The target is Group 1 truncated hemoglobin GlbN from Mycobacterium tuberculosis.

Target sequence: MGLLSRLRKREPISIYDKIGGHEAIEVVVEDFYVRVLADDQLSAFFSGTNMSRLKGKQVEFFAAALGGPEPYTGAPMKQVHQGRGITMHHFSLVAGHLADALTAAGVPSETITEILGVIAPLAVDVTSGESTTAPV

Starting binder: SILRFLIEFAEIILKYYLERNKGLTEEEFMEEVKKVAERLLRQAEERGFSEEEFERFMEEIRRRARRMFRELRQ

In silico complex, binder last:
Amino acid sequence: MGLLSRLRKREPISIYDKIGGHEAIEVVVEDFYVRVLADDQLSAFFSGTNMSRLKGKQVEFFAAALGGPEPYTGAPMKQVHQGRGITMHHFSLVAGHLADALTAAGVPSETITEILGVIAPLAVDVTSGESTTAPV
Amino acid sequence: SILRFLIEFAEIILKYYLERNKGLTEEEFMEEVKKVAERLLRQAEERGFSEEEFERFMEEIRRRARRMFRELRQ
Repeated sequence: MGLLSRLRKREPISIYDKIGGHEAIEVVVEDFYVRVLADDQLSAFFSGTNMSRLKGKQVEFFAAALGGPEPYTGAPMKQVHQGRGITMHHFSLVAGHLADALTAAGVPSETITEILGVIAPLAVDVTSGESTTAPV
Repeated sequence: SILRFLIEFAEIILKYYLERNKGLTEEEFMEEVKKVAERLLRQAEERGFSEEEFERFMEEIRRRARRMFRELRQ
């Protein structure tokens, strides 16, 4: 590939654009947290949490992670989640709820796996700050 | 290592994919497995993996994915 390809057209379409941009992410994040808060294995992590603020930060985070134009202004993912006792089991539940919210929004299965793959390195950062699993 | 953690997360992704796509042949599933594994490695590439680590990761993911397919499709 050369510079000419970039000059004649934009970069490949981001996941952000493929799923419908900022508005689609807002819908997915809202539905995701409805599912998470209904899950008895996860809901206690959010006791005392300002959910409106959290959702806003998660929209910013997902938009940036999926290739959107706006910067993520919150703390690094590792810093935000460090010390919360989050395990791979909890990430499995979270991933399922995200996949379900994306499915409900009409996102194809292949794009859902792509999204989860983008998020997975961040799960490594969060859990590697815990002492509960062997270093991977 | 980080690679073991990524293998576990790949299994989570692939289980959801397989459960939502009931009509997959093993060949079709293994095509998606390759895509998932390669995307995970690309997203984690900044962590400096050797070619040997790439090969072990890919082989381990393939092995676990074939087992998963056979167990969930029995």

All structures and outcomes here come from computation, not from experiment.

## Design 1

Problem: How does the binder fare with F to M at position 9, A to G at 37 and L to M at 40?

Solution: It ranks better and becomes the baseline. Binder M9 keeps the phenylalanine's contacts with target M88 and A120, while binder M40 touches target P121 as well as G117. Flexible methionines may fit more easily, but no substitution is tested alone.

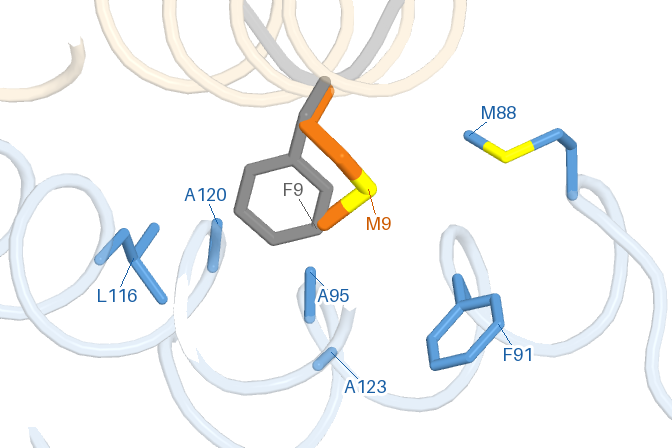
F (gray) to M (orange) at position 9, with target residues including M88 and A120 in blue. Only one of the repeated predictions is pictured each time, with dashes for its possible hydrogen bonds; some don't hold up in repeat predictions, and the text doesn't count them.

## Design 2

Problem: What follows from I to H at position 13 and R to N at 39?

Solution: Computed binding goes down sharply. In the baseline, I13 rests against target T113 and L116, and binder R39 against target E114. Polar histidine may suit that leucine poorly, but the new pose is too uncertain to tell.

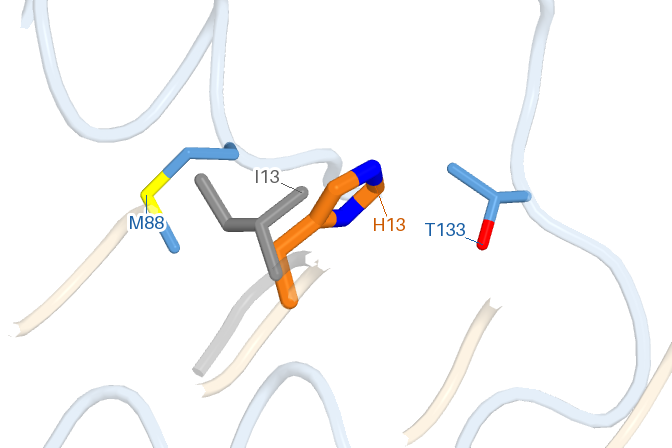
I to H at position 13, with the old binder overlaid on the new pose, near target M88 and T133.

## Design 3

Problem: How do I to V at position 13, Y to L at 17 and R to M at 39 compare?

Solution: The design ranks slightly worse. The pose shifts, binder V13 loses target T113, and binder L17 loses target S109 and E110. These losses may outweigh the new contacts of binder M39 with target G117 and V118.

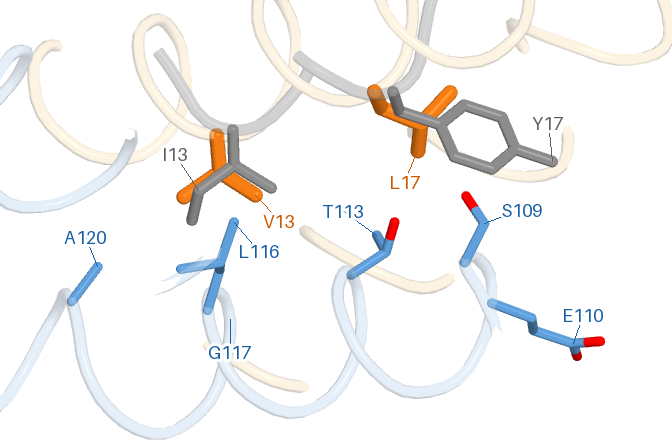
I to V at position 13 and Y to L at 17, beside target E110, T113 and L116.

## Design 4

Problem: What happens with F to V at position 5, L to I at 6 and Y to S at 16?

Solution: The calculation disfavors them and finds no reliable pose. Baseline F5 and L6 both touch target V124, and binder Y16 hydrogen-bonds to target D100. Lost packing is a possible cause.

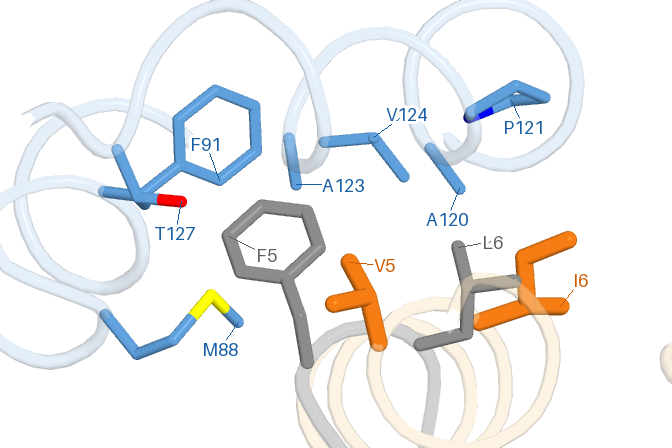
F to V at position 5 and L to I at 6, near target M88, P121 and V124.

## Design 5

Problem: What is the effect of M to I at position 9, R to S at 20 and R to E at 47?

Solution: The design comes out far behind in the prediction, with its placement uncertain. The two arginines form baseline salt bridges with target D100 and D125. Neither replacement offers a positive charge, and glutamate may repel D125.

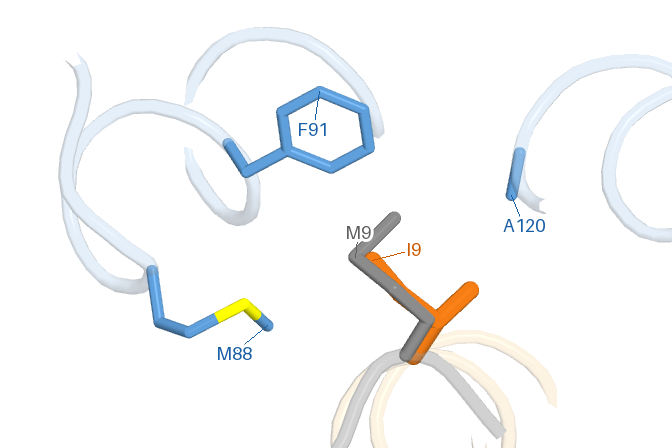
M to I at position 9, beside target M88, F91 and A120.

## Design 6

Problem: Do R to G at position 4 and Y to E at 16 change the ranking?

Solution: They are predicted to be harmless, and the baseline stays. Binder position 4 has no stable contact, while binder E16 only grazes the target and loses tyrosine's hydrogen bond to target D100. That bond appears dispensable.

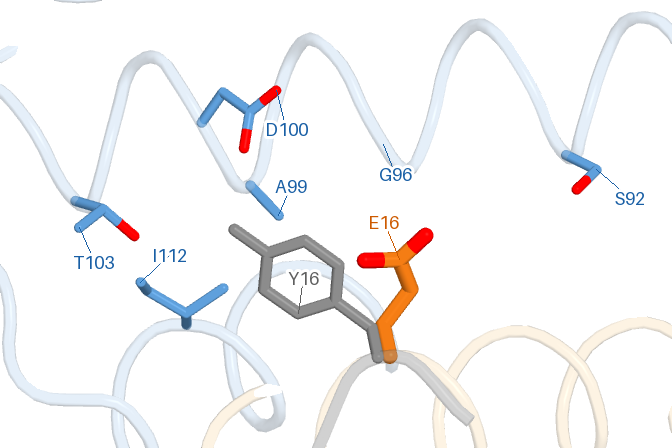
Y to E at position 16, near target G96, A99 and D100.

## Design 7

Problem: Where do I to M at position 2 and Y to N at 17 leave the design?

Solution: It ranks about level with the baseline. Binder M2 still touches target V124. Binder N17 gives up target S109 and E110 but hydrogen-bonds to T113, which may compensate, along with a new salt bridge from binder R39 to target E114.

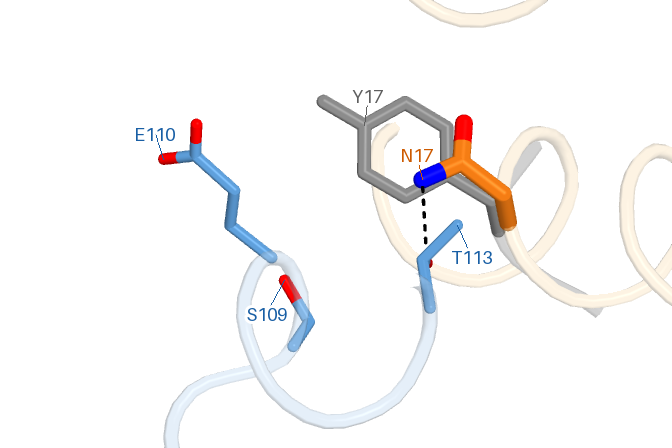
Y to N at position 17, beside target S109, E110 and T113.

## Design 8

Problem: What comes of F to I at position 5 and I to A at 13?

Solution: The pair is predicted to be very harmful, and no dependable pose emerges. Both side chains shrink, possibly weakening the packing against target F91 and L116, respectively.

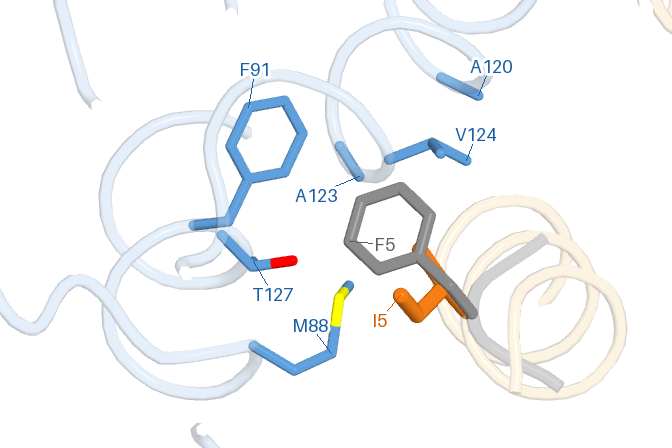
F to I at position 5, near target M88, F91 and V124.

## Design 9

Problem: How do L to F at position 6, E to R at 8 and I to V at 12 fare?

Solution: Computed binding goes down. In the baseline, L6 touches target P121 and V124, binder E8 touches target M88, and binder I12 touches target S92. Without a trustworthy new pose, the cause remains open.

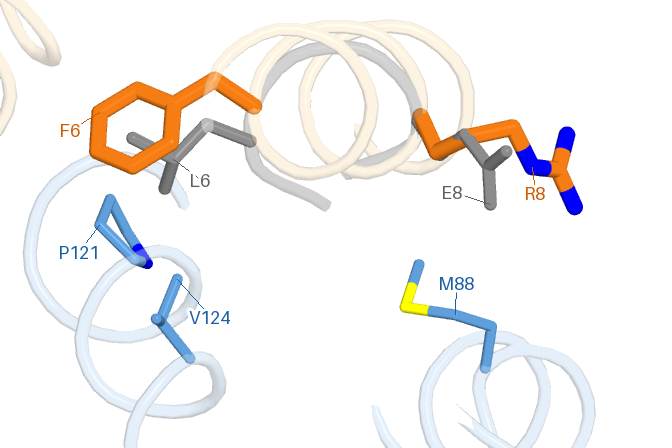
L to F at position 6 and E to R at 8, near target M88, P121 and V124.

## Design 10

Problem: What about S to V at position 1, R to I at 4 and R to K at 47?

Solution: This design ranks far worse and cannot be placed reliably. Of the three original residues, only R47 has steady contacts, with target V124 and D125. Lysine keeps the positive charge, so the contacts do not explain so large a drop.

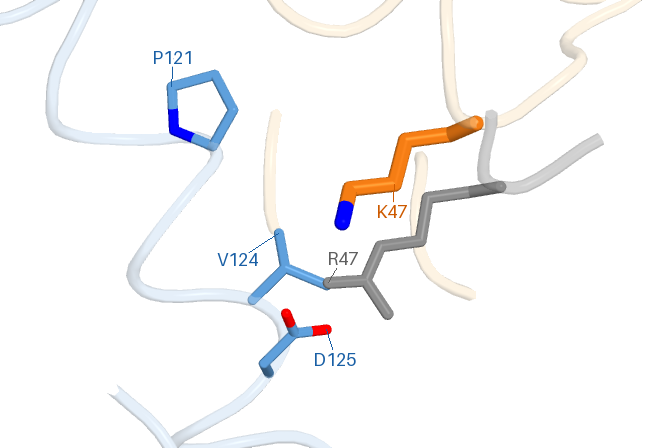
R to K at position 47, beside target P121, V124 and D125.

## Design 11

Problem: What results from F to V at position 5, M to L at 9 and I to F at 12?

Solution: The design comes out behind in the prediction. Binder V5 loses target F91 and A123, although binder L9 picks up F91. Binder F12 meets target A95 instead of S92. Its bulk may disturb the fit, since binder R20 also loses its salt bridge.

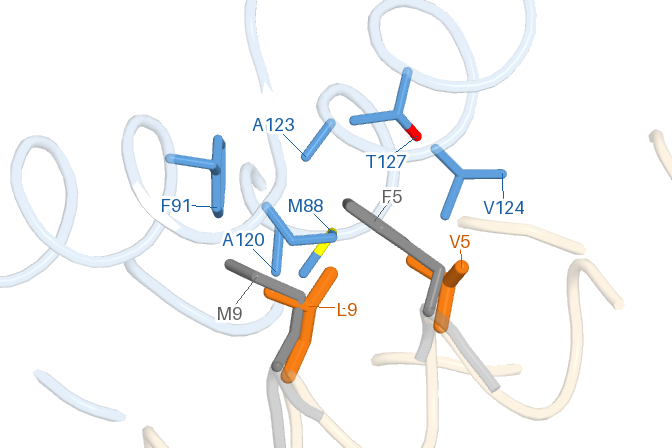
F to V at position 5 and M to L at 9, near target M88, F91 and A120.

## Design 12

Problem: How does the calculation treat R to A at position 4 and R to Y at 47?

Solution: It neither favors nor disfavors them. Binder Y47 still lies against target V124 and replaces the salt bridge to target D125 with a hydrogen bond, suggesting that charge is optional here.

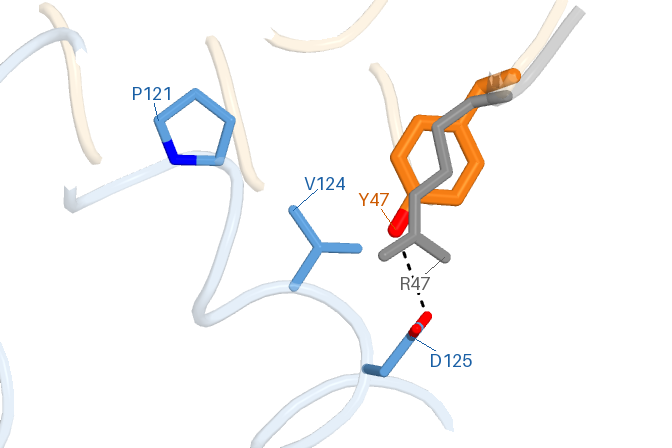
R to Y at position 47, beside target V124 and D125.

## Design 13

Problem: What do Y to E at position 16, E to V at 32 and Q to K at 43 do?

Solution: Computed binding hardly moves. Binder K43 preserves the packing on target V118 and P121. Binder positions 16 and 32 lose hydrogen bonds to target D100 and T113, apparently at little net cost.

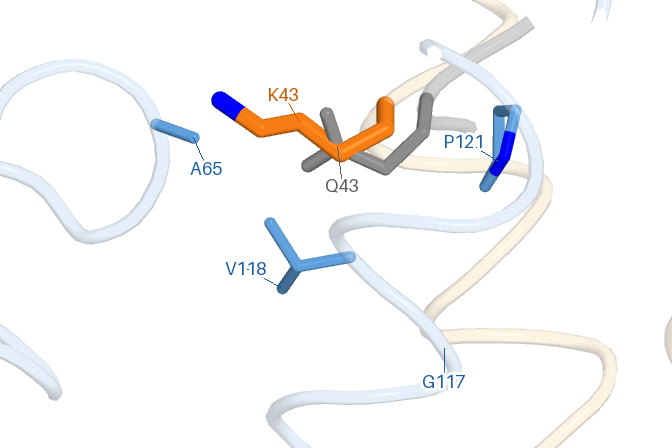
Q to K at position 43, near target V118 and P121.

## Design 14

Problem: How do S to M at position 1, R to N at 20 and N to A at 21 rank?

Solution: They are strongly disfavored by the calculation, leaving the pose in doubt. Baseline R20 bonds to target D100 and T103, and the binder's loop residue N21 to target S109. Removing these polar links together may loosen that end of the first helix.

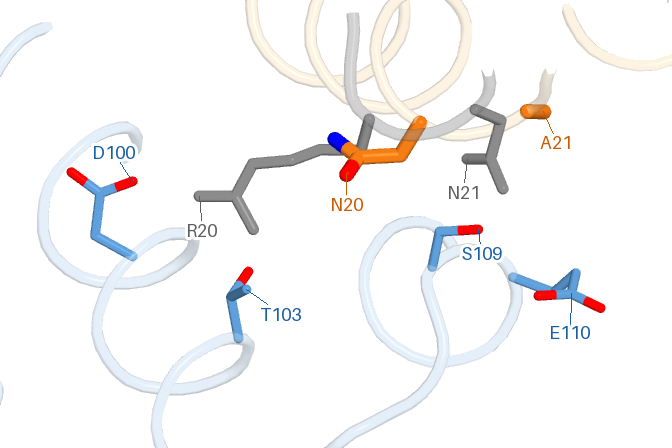
R to N at position 20 and N to A at 21, near target D100, T103 and S109.

## Design 15

Problem: What follows from Y to I at position 16 and R to T at 39?

Solution: The design ranks far better and becomes the baseline. Binder I16 sits against target A95 instead of A99 and D100, and binder T39 against target G117 and V118 instead of E114. Binder I12 also gains target F91. Compact side chains may let both helices settle closer, though neither substitution can be credited alone.

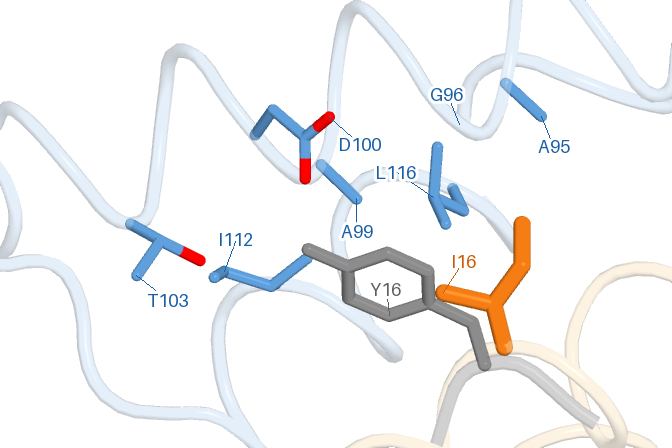
Y to I at position 16, beside target A95, A99 and D100.

## Design 16

Problem: What happens with R to F at position 4, E to D at 45 and F to G at 54?

Solution: The prediction is about even with the baseline. Binder F4 reaches A134 and P135 near the target's end, while the other two positions make no lasting contact. The extra packing brings no evident net gain.

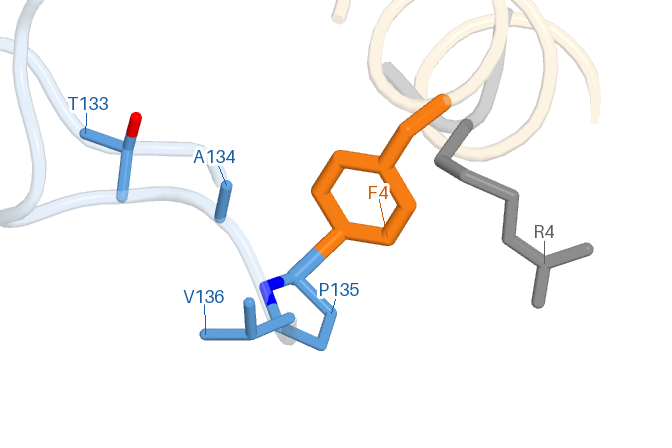
R to F at position 4, near target A134 and P135.

## Design 17

Problem: How do F to E at position 5, E to R at 31 and V to L at 36 compare?

Solution: Computed binding goes up slightly, making this the baseline. Binder E5 keeps target M88 but loses V124, and binder R31 has no steady partner. Binder L36 stays on target T113, which binder I13 now touches again. Better packing there may explain the small gain.

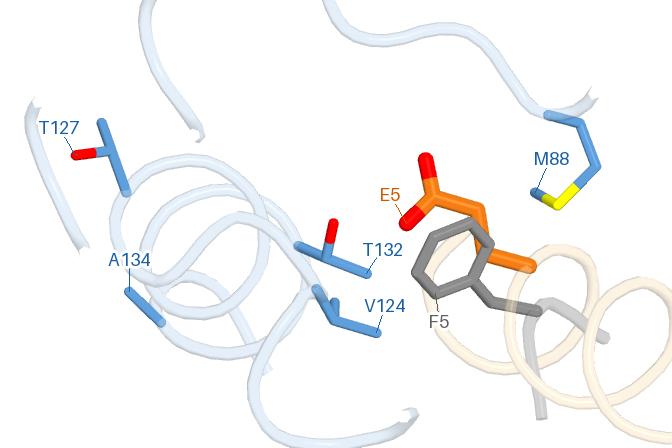
F to E at position 5, near target M88, V124 and T127.

## Design 18

Problem: What is the effect of E to V at position 32, E to H at 46 and R to P at 47?

Solution: The ranking is essentially unchanged. Binder V32 removes a negative charge near target E110, a relief perhaps offset by lost hydrogen bonds from binder Y17 and N21. Baseline R47 now only brushes the target, so proline has little contact to lose.

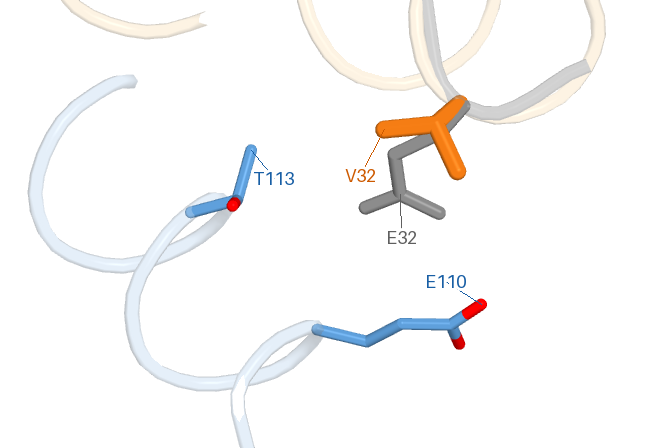
E to V at position 32, beside target E110 and T113.

## Design 19

Problem: Where do E to I at position 32, A to V at 44 and R to Y at 47 leave the design?

Solution: They are predicted to be harmless but are not kept. Binder I32 touches target E110 without charge repulsion, and binder Y47 hydrogen-bonds to target D125. Binder Y17 loses its hold on E110, possibly cancelling those gains.

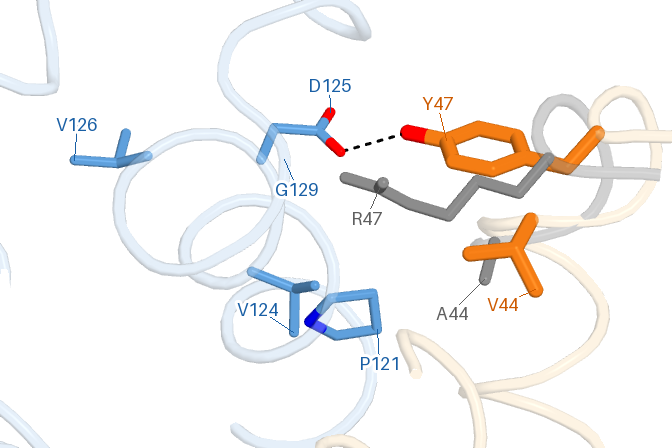
R to Y at position 47 and A to V at 44, near target P121 and D125.

## What the predictions favor

Design 17 is the best overall and ranks far better than the start, with a confidently predicted interface. It carries the substitutions of designs 1, 15 and 17.

Final binder: SILRELIEMAEIILKIYLERNKGLTEEEFMREVKKLGETMLRQAEERGFSEEEFERFMEEIRRRARRMFRELRQ

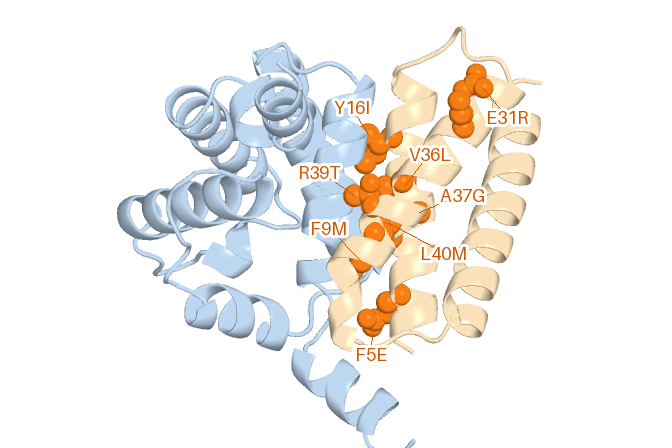
The final complex, with the target pale blue, the binder pale orange and the changed side chains as orange spheres.

The predictions favor an aliphatic face on the binder's first helix, where L6, M9, I12, I13 and I16 cover target M88, F91, A95, L116, A120 and V124. On the second helix, they favor binder L36, compact T39, flexible M40 and a long side chain at 43, lying along target T113, G117, V118 and P121. At the polar edge, they favor keeping binder R20 and N21 as partners for target D100 and S109.

Replacing binder I13 or R20 is best avoided, since every design that does so ranks worse, though always with other substitutions present. Binder position 5 need not be aromatic, and position 32 tolerates nonpolar residues. Position 47 accepts tyrosine, whereas glutamate and lysine there appear only in strongly disfavored designs.